User: A glutamate on a target loop lies within reach of both CDR1 and CDR3 of this nanobody. The target is a DUF7832 domain-containing protein, possibly just one domain of it.

Target sequence: MFEVIVYDKAKYHYDGDFPKDLSIDQAFVHTGMFLGWIIDNDLFSEEFEEDIEVEIQKFKSREVTGTQIYMECDGVFSNDMLNDEGNEFAQDYFDFENGLYLDDYEETFPEAKDVYDVKDSWENYEKIKKVIQKRNLDWMNQR

Starting nanobody: EVQLVESGGGLVQAGGSLRLSCVASGITGKLVFMAWYRQPPGNERDWVATIFHRWTTYADSVKGRFTVSRDNAKNTLYLQMNSLEPEDTATYYCWDIRRDIWGQGTLVTVSS

In silico complex, binder last:
Amino acid sequence: MFEVIVYDKAKYHYDGDFPKDLSIDQAFVHTGMFLGWIIDNDLFSEEFEEDIEVEIQKFKSREVTGTQIYMECDGVFSNDMLNDEGNEFAQDYFDFENGLYLDDYEETFPEAKDVYDVKDSWENYEKIKKVIQKRNLDWMNQR
Amino acid sequence: EVQLVESGGGLVQAGGSLRLSCVASGITGKLVFMAWYRQPPGNERDWVATIFHRWTTYADSVKGRFTVSRDNAKNTLYLQMNSLEPEDTATYYCWDIRRDIWGQGTLVTVSS
């Protein structure tokens, strides 16, 4: 039996309590950034690749953002989207209760009022991507 | 097996303060993503405040008066309520957003 792990849903953020002055799309950004890094490193599952191959190629050509792809996934980020290595890393690093992703995100964007105040831009993606990449390298070296 | 228990409610005069507590049991990690809601008598539940990691957000009606905080060593979520108004009268609930678990609530009555 397959165990489903849901790392995040955009609905957790926007349902009933979202800042009135922000587009609901901003609820997707913090997880969309991590998904972007997953795609840049080919850590997605075969099922995910088959389902959205065109969007993966558009991401790699920088035509669409990881946030936009996360929206295409109905704002659900779960273990069936990642391969085994991707899931091991996500459970150790991305997981909100036990990992450091939210700490790193906060530190990378100290001018943001909250998590939802980070613009979905390639400039911001490159900032957080470097942090994720360093964490992943350190994580691999300590395994 | 996460369970949430609120306490600290009671009767208070307008202008007064109360601190509500929400104690979580059965937690295997940190309390990361939590909210306070309230249900005024005869009305629907209304959002009050959310804490996600270290980010907090508040309903406009409570901004500047209410403060949400968390003590992970005690697995406890707090709601500090200052400058209370009769309109704040409600049963207050804490909510674990990811697990979709609610406490049973604590009644706050603000008299004029």

How do the two fit together?

Reply: All structures and outcomes here are computed predictions, untested by experiment. Numbering is sequential along each chain, with no antibody scheme.

That glutamate is the target's Glu97, which forms salt bridges with the binder's Arg98 and Arg99. Nearby, binder Phe33 lies against target Tyr12 and His13. CDR2 reaches an acidic helix carrying Asp103 and Glu106, and a loop carrying Asp114 and Val115. The starting design is the first incumbent, the best so far, on which each candidate is built and against which it is judged.

User: What does Arg98Phe do in CDR3?

Reply: It is predicted to be harmless, with no gain, so the incumbent stays. Arginine rests on target Tyr12 and pairs with Glu97. Phenylalanine keeps Tyr12 and trades the salt bridge for contact with Phe96, which suggests that nonpolar packing can substitute for charge here.

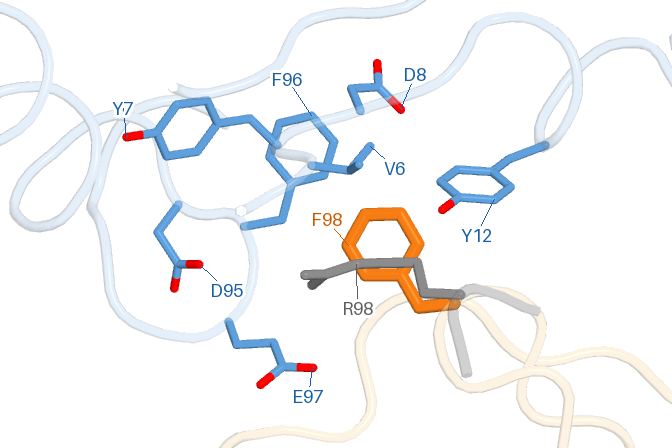
Arg98Phe near target Tyr12, Phe96 and Glu97, with the old side chain gray, the new one orange and target residues blue. Only one of the repeated predictions is pictured each time, with dashes for its possible hydrogen bonds; only those that persist from model to model count as bonds in the text.

User: And Arg54Asp in CDR2?

Reply: The modelled interface deteriorates sharply, and the mutation is dropped. Arg54 makes salt bridges with target Asp103 and Glu106, whereas the aspartate candidate has no reliable pose. Repulsion from those carboxylates is the likely cause.

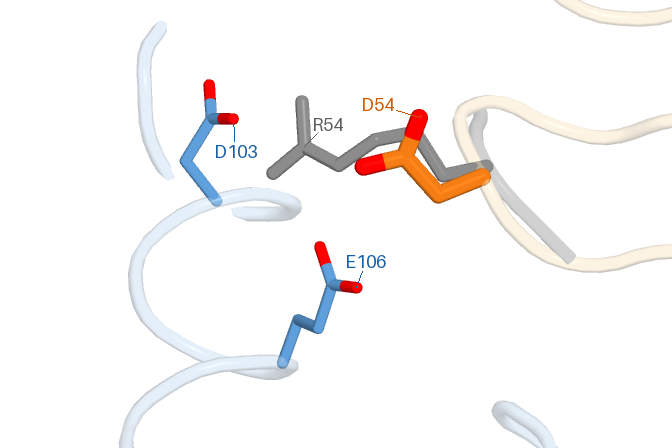
Arg54Asp laid onto the earlier design's pose, beside target Asp103 and Glu106.

User: What about its neighbour, with His53Ala?

Reply: The modelled interaction holds steady, and histidine stays. It lies against target Leu102 and Asp103 and hydrogen-bonds to Glu106, while alanine only grazes Leu102, Glu106 and Val115. Binder Arg54 loses its bridge to Asp103, but Phe52 gains target Tyr116 and Trp55 shifts from Glu106 to Pro19. Such rearrangements may offset the loss.

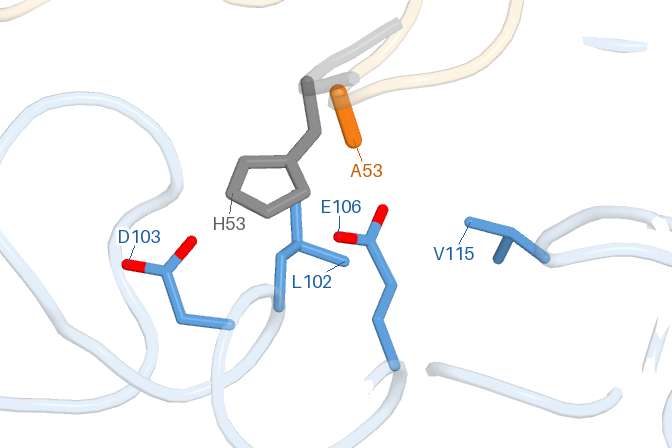
His53Ala with target Leu102, Asp103, Glu106 and Val115.

User: How does Ile97Thr fare in CDR3?

Reply: The modelled interaction gets weaker, so isoleucine remains. Both side chains touch target Tyr12, and the contacts alone don't explain the drop. Threonine is smaller and more polar, and plausibly covers the aromatic ring less well.

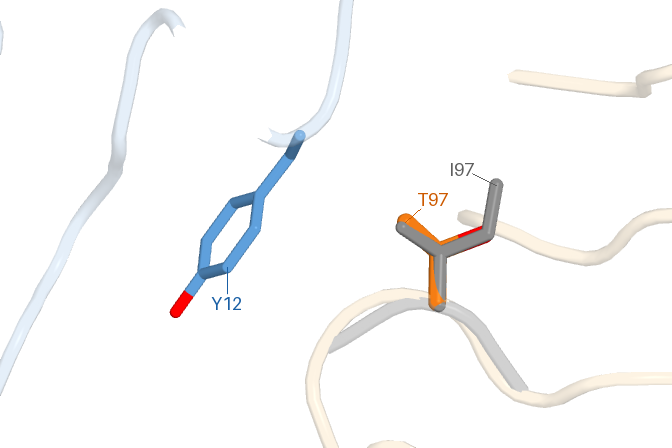
Ile97Thr next to target Tyr12.

User: What happens with Arg54Asn?

Reply: The modelled interface improves, and this candidate becomes the incumbent. A hydrogen bond to target Glu106 replaces the salt bridges to Asp103 and Glu106, and binder Asp60 loses its bridge to target Lys20. The gain isn't evident from these contacts, but a neutral amide can donate to a carboxylate, and positive charge appears unnecessary here.

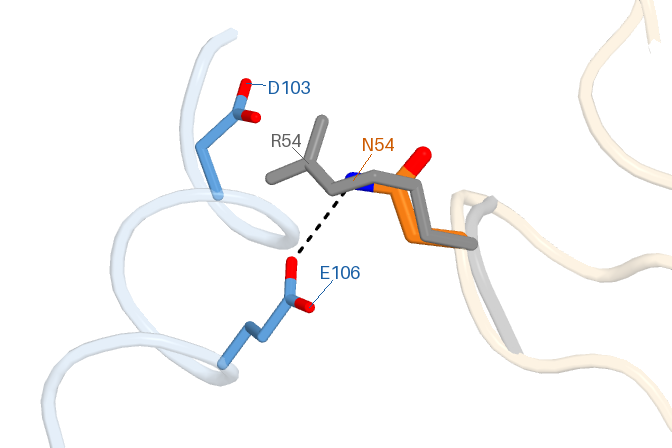
Arg54Asn facing target Asp103 and Glu106.

User: And Gly29Ser+Arg98Met?

Reply: The pair is predicted to be helpful, and both join the incumbent. In CDR1, glycine hardly reaches target Glu97 and Asn98, while serine nestles against Glu97 and hydrogen-bonds to it. Binder Lys30 loses a backbone hydrogen bond to that glutamate. Methionine gives up arginine's salt bridge and lies against target Tyr12 and Phe96, a natural setting for a flexible nonpolar chain. Since the mutations arrive together, neither can take the credit.

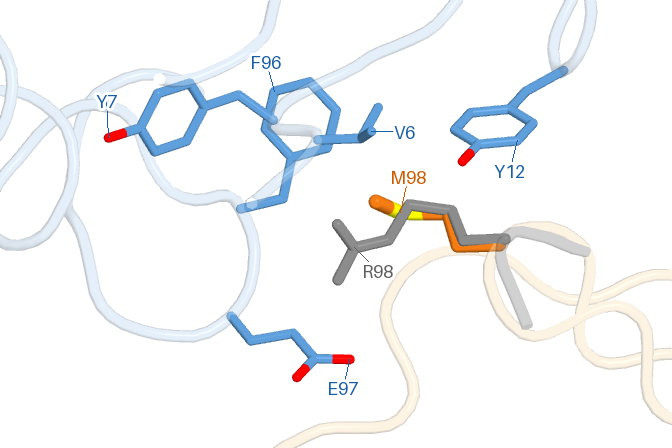
Arg98Met among target Tyr7, Tyr12, Phe96 and Glu97.

User: What does Trp55Val do in CDR2?

Reply: It is predicted to be harmful, and tryptophan is kept. The indole spans target Leu102, Tyr105 and Glu106 on the helix, and Asp114 and Val115 on the loop. Valine touches only the loop, adding Tyr116. Binder Phe52 shifts from Val115 to Tyr116, and Trp47 and Thr57 gain contacts, but these apparently cannot replace a ring that bridges helix and loop.

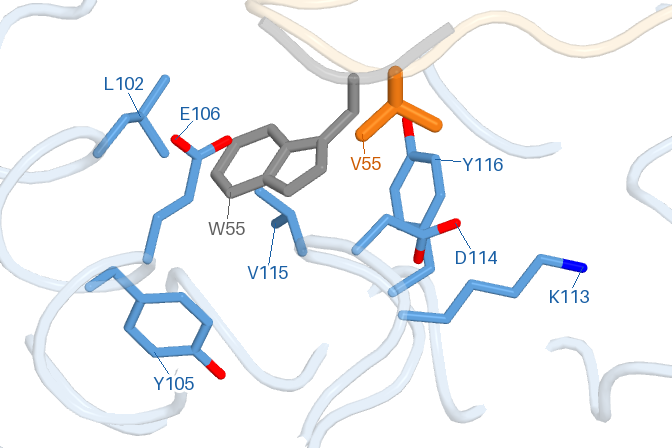
Trp55Val with target Leu102, Tyr105, Glu106, Asp114, Val115 and Tyr116.

User: How about Val32Pro in CDR1?

Reply: The modelled interface is essentially unchanged, as is the incumbent. Proline sits against target Phe96 and Glu97 just as valine does, so either compact nonpolar residue seems to serve.

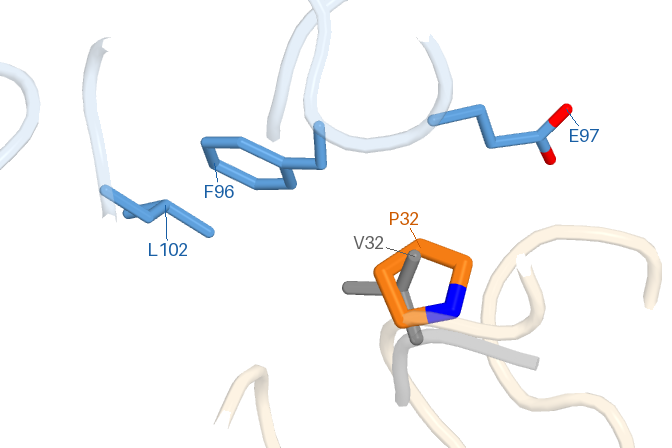
Val32Pro beside target Phe96 and Glu97.

User: What comes of Ser29Asp?

Reply: It is predicted to be harmless, though it isn't adopted. Aspartate still touches target Glu97 but replaces the hydrogen bond with a nearby like charge, and binder Lys30 loses contact with Glu97. The contacts don't explain this tolerance, though water might screen the charges.

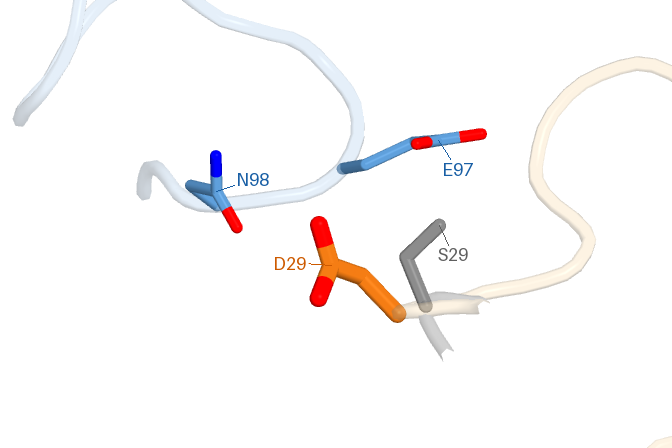
Ser29Asp near target Glu97 and Asn98.

User: And Ser29Phe?

Reply: The modelled interaction is about as strong as before, so serine stays. Phenylalanine cannot make its hydrogen bond and only brushes target Glu97. Together with the aspartate result, this suggests that the bond contributes little.

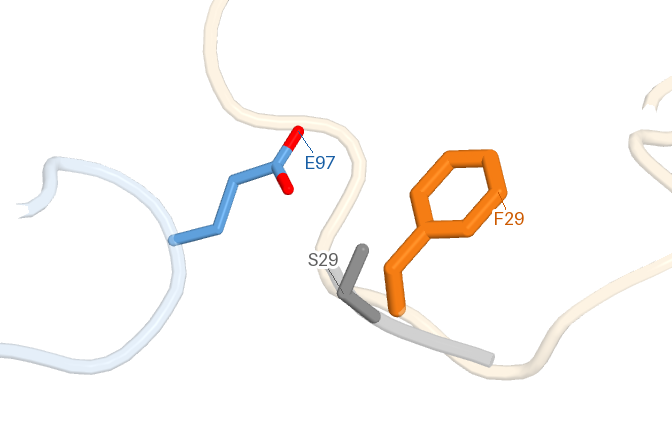
Ser29Phe next to target Glu97.

User: What about Phe52Ser in CDR2?

Reply: The modelled interaction gets much weaker, and the incumbent stands. Phe52 sits among target His13, Phe96, Leu102 and Val115, and with serine no dependable pose emerges. A small polar side chain probably leaves this largely hydrophobic pocket unfilled.

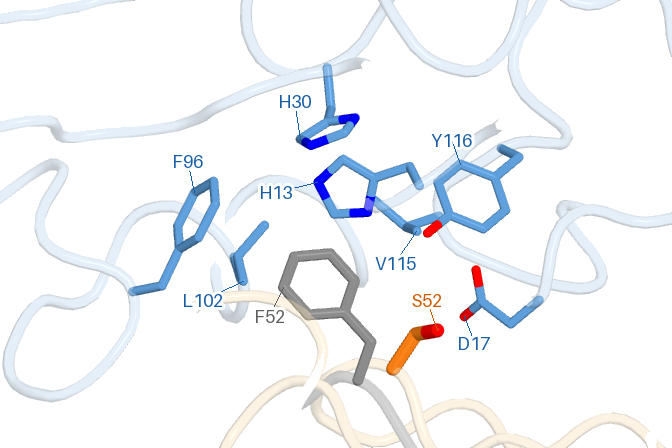
Phe52Ser amid target His13, Phe96, Leu102 and Val115.

User: How does Asn54Arg+Ile97Thr fare?

Reply: The modelled interface deteriorates, and neither mutation is kept. Arginine swaps the hydrogen bond to target Glu106 for salt bridges with Asp103 and Glu106, while threonine still touches Tyr12. The drop agrees with the earlier Ile97Thr result, but this candidate cannot apportion the blame.

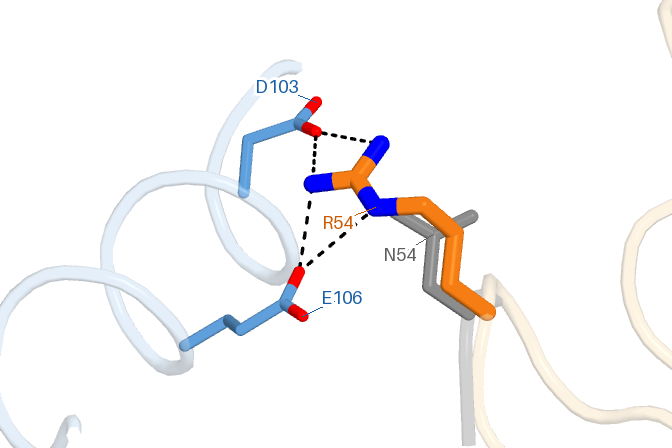
Asn54Arg opposite target Asp103 and Glu106.

User: What does Phe33Asn do in CDR1?

Reply: It is predicted to be very harmful, so phenylalanine remains. Its ring lies against target Tyr12 and His13, which asparagine scarcely reaches. These rings seem to need a broad surface that a short amide cannot offer.

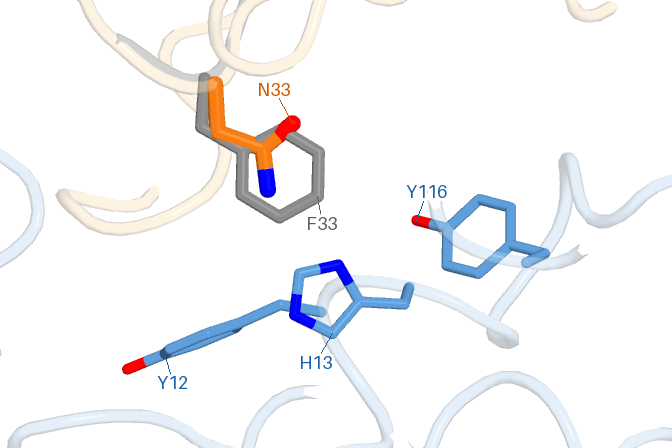
Phe33Asn with target Tyr12, His13 and Tyr116.

User: And Met98Glu?

Reply: The modelled interaction gets weaker, leaving methionine in place. Glutamate keeps target Tyr12, loses Phe96 and brings negative charge close to Glu97. Arginine also lacks the Phe96 contact yet matches phenylalanine, so repulsion is the likelier problem.

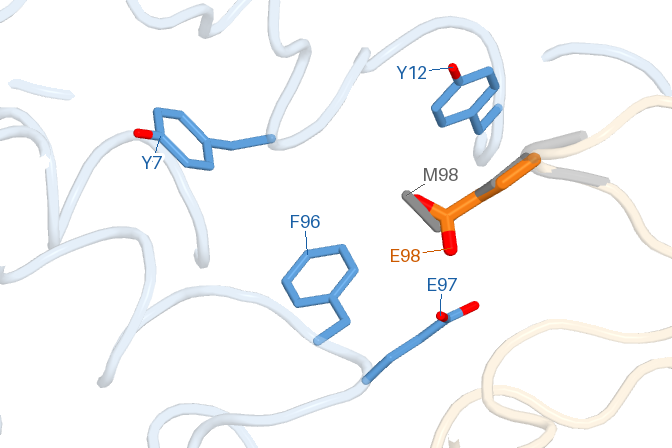
Met98Glu near target Tyr12, Phe96 and Glu97.

User: What happens with Thr57Trp in CDR2?

Reply: The modelled interface improves, making this the new incumbent. Threonine only skims target Asp114. Tryptophan hydrogen-bonds to it and spreads over Asp114, Val115 and Tyr116, although binder Trp55 loses Tyr105. An indole offers both a donor and a wide nonpolar face, which probably suits this mixed loop.

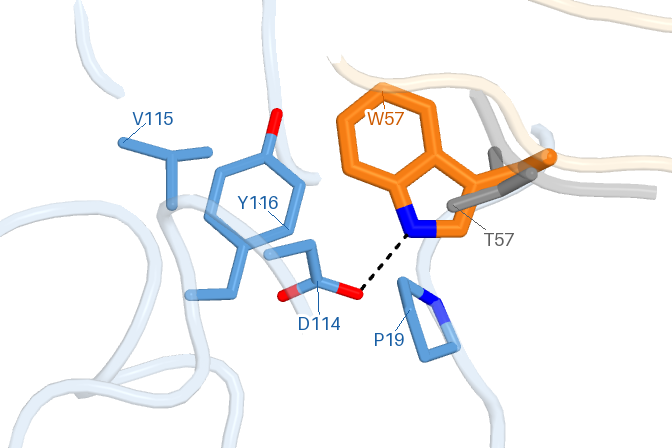
Thr57Trp with target Pro19, Asp114, Val115 and Tyr116.

User: How about Asn54Pro?

Reply: It is predicted to be harmless but no better, and asparagine stays. Proline trades the hydrogen bond for packing against target Leu102 and Glu106. Binder Trp55 regains Tyr105, while Ser29 loses Glu97 and Trp47 loses a hydrogen bond to target Asp17. Position 54 apparently can do without a donor.

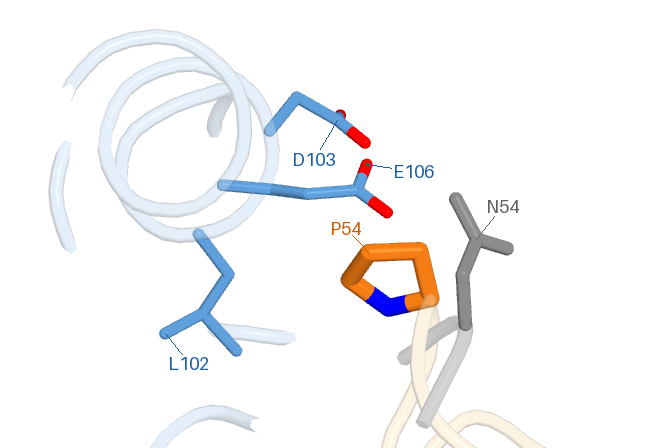
Asn54Pro beside target Leu102, Asp103 and Glu106.

User: And Asn54Arg by itself?

Reply: The modelled interaction stays about level, so the incumbent is retained. The salt bridges to target Asp103 and Glu106 return, while binder Trp47 and Thr50 lose their hydrogen bonds to Asp17. Asparagine's earlier advantage thus seems to depend on context. This also points to Ile97Thr as the liability in Asn54Arg+Ile97Thr, though the incumbent has changed since then.

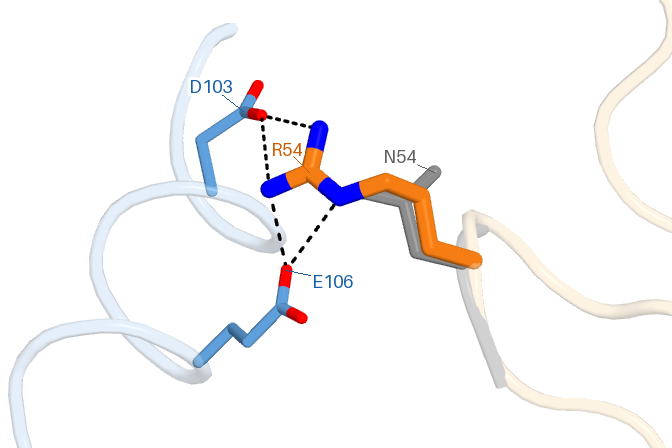
Asn54Arg with target Asp103 and Glu106.

User: Which design is best overall?

Reply: The one carrying Gly29Ser+Arg54Asn+Thr57Trp+Arg98Met. Its modelled interaction is much stronger than the starting design's, and its interface is predicted with confidence.

Final sequence: EVQLVESGGGLVQAGGSLRLSCVASGITSKLVFMAWYRQPPGNERDWVATIFHNWTWYADSVKGRFTVSRDNAKNTLYLQMNSLEPEDTATYYCWDIMRDIWGQGTLVTVSS

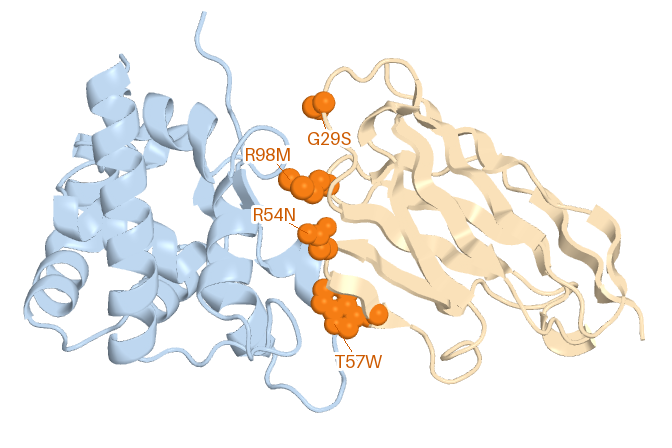
The whole final complex, with the target pale blue, the binder pale orange and side chains that differ from the start as orange spheres.

User: What does this target want from a binder?

Reply: The predictions favor large aromatic side chains. Binder Phe52 fills the pocket formed by target His13, Phe96, Leu102 and Val115, and Phe33 covers Tyr12 and His13. Small polar replacements at these positions are very costly. Trp55 links the acidic helix to the Asp114 loop, and Trp57 extends coverage along that loop.

In CDR3, they favor nonpolar isoleucine at 97 against target Tyr12, and accept methionine, phenylalanine or arginine at 98. Binder Arg99 pairs with target Glu97, and Trp47 and Thr50 hydrogen-bond to Asp17, but these positions are never varied, so their importance is unknown.

Positions 29, 32 and 53 tolerate the substitutions tried, and 54 accepts asparagine, proline or arginine, so extra salt bridges need not improve the predicted interaction. The changes to avoid are negative charge at 54 or 98, where the target's acids are close, and trimming the side chains at 33, 52, 55 or 97.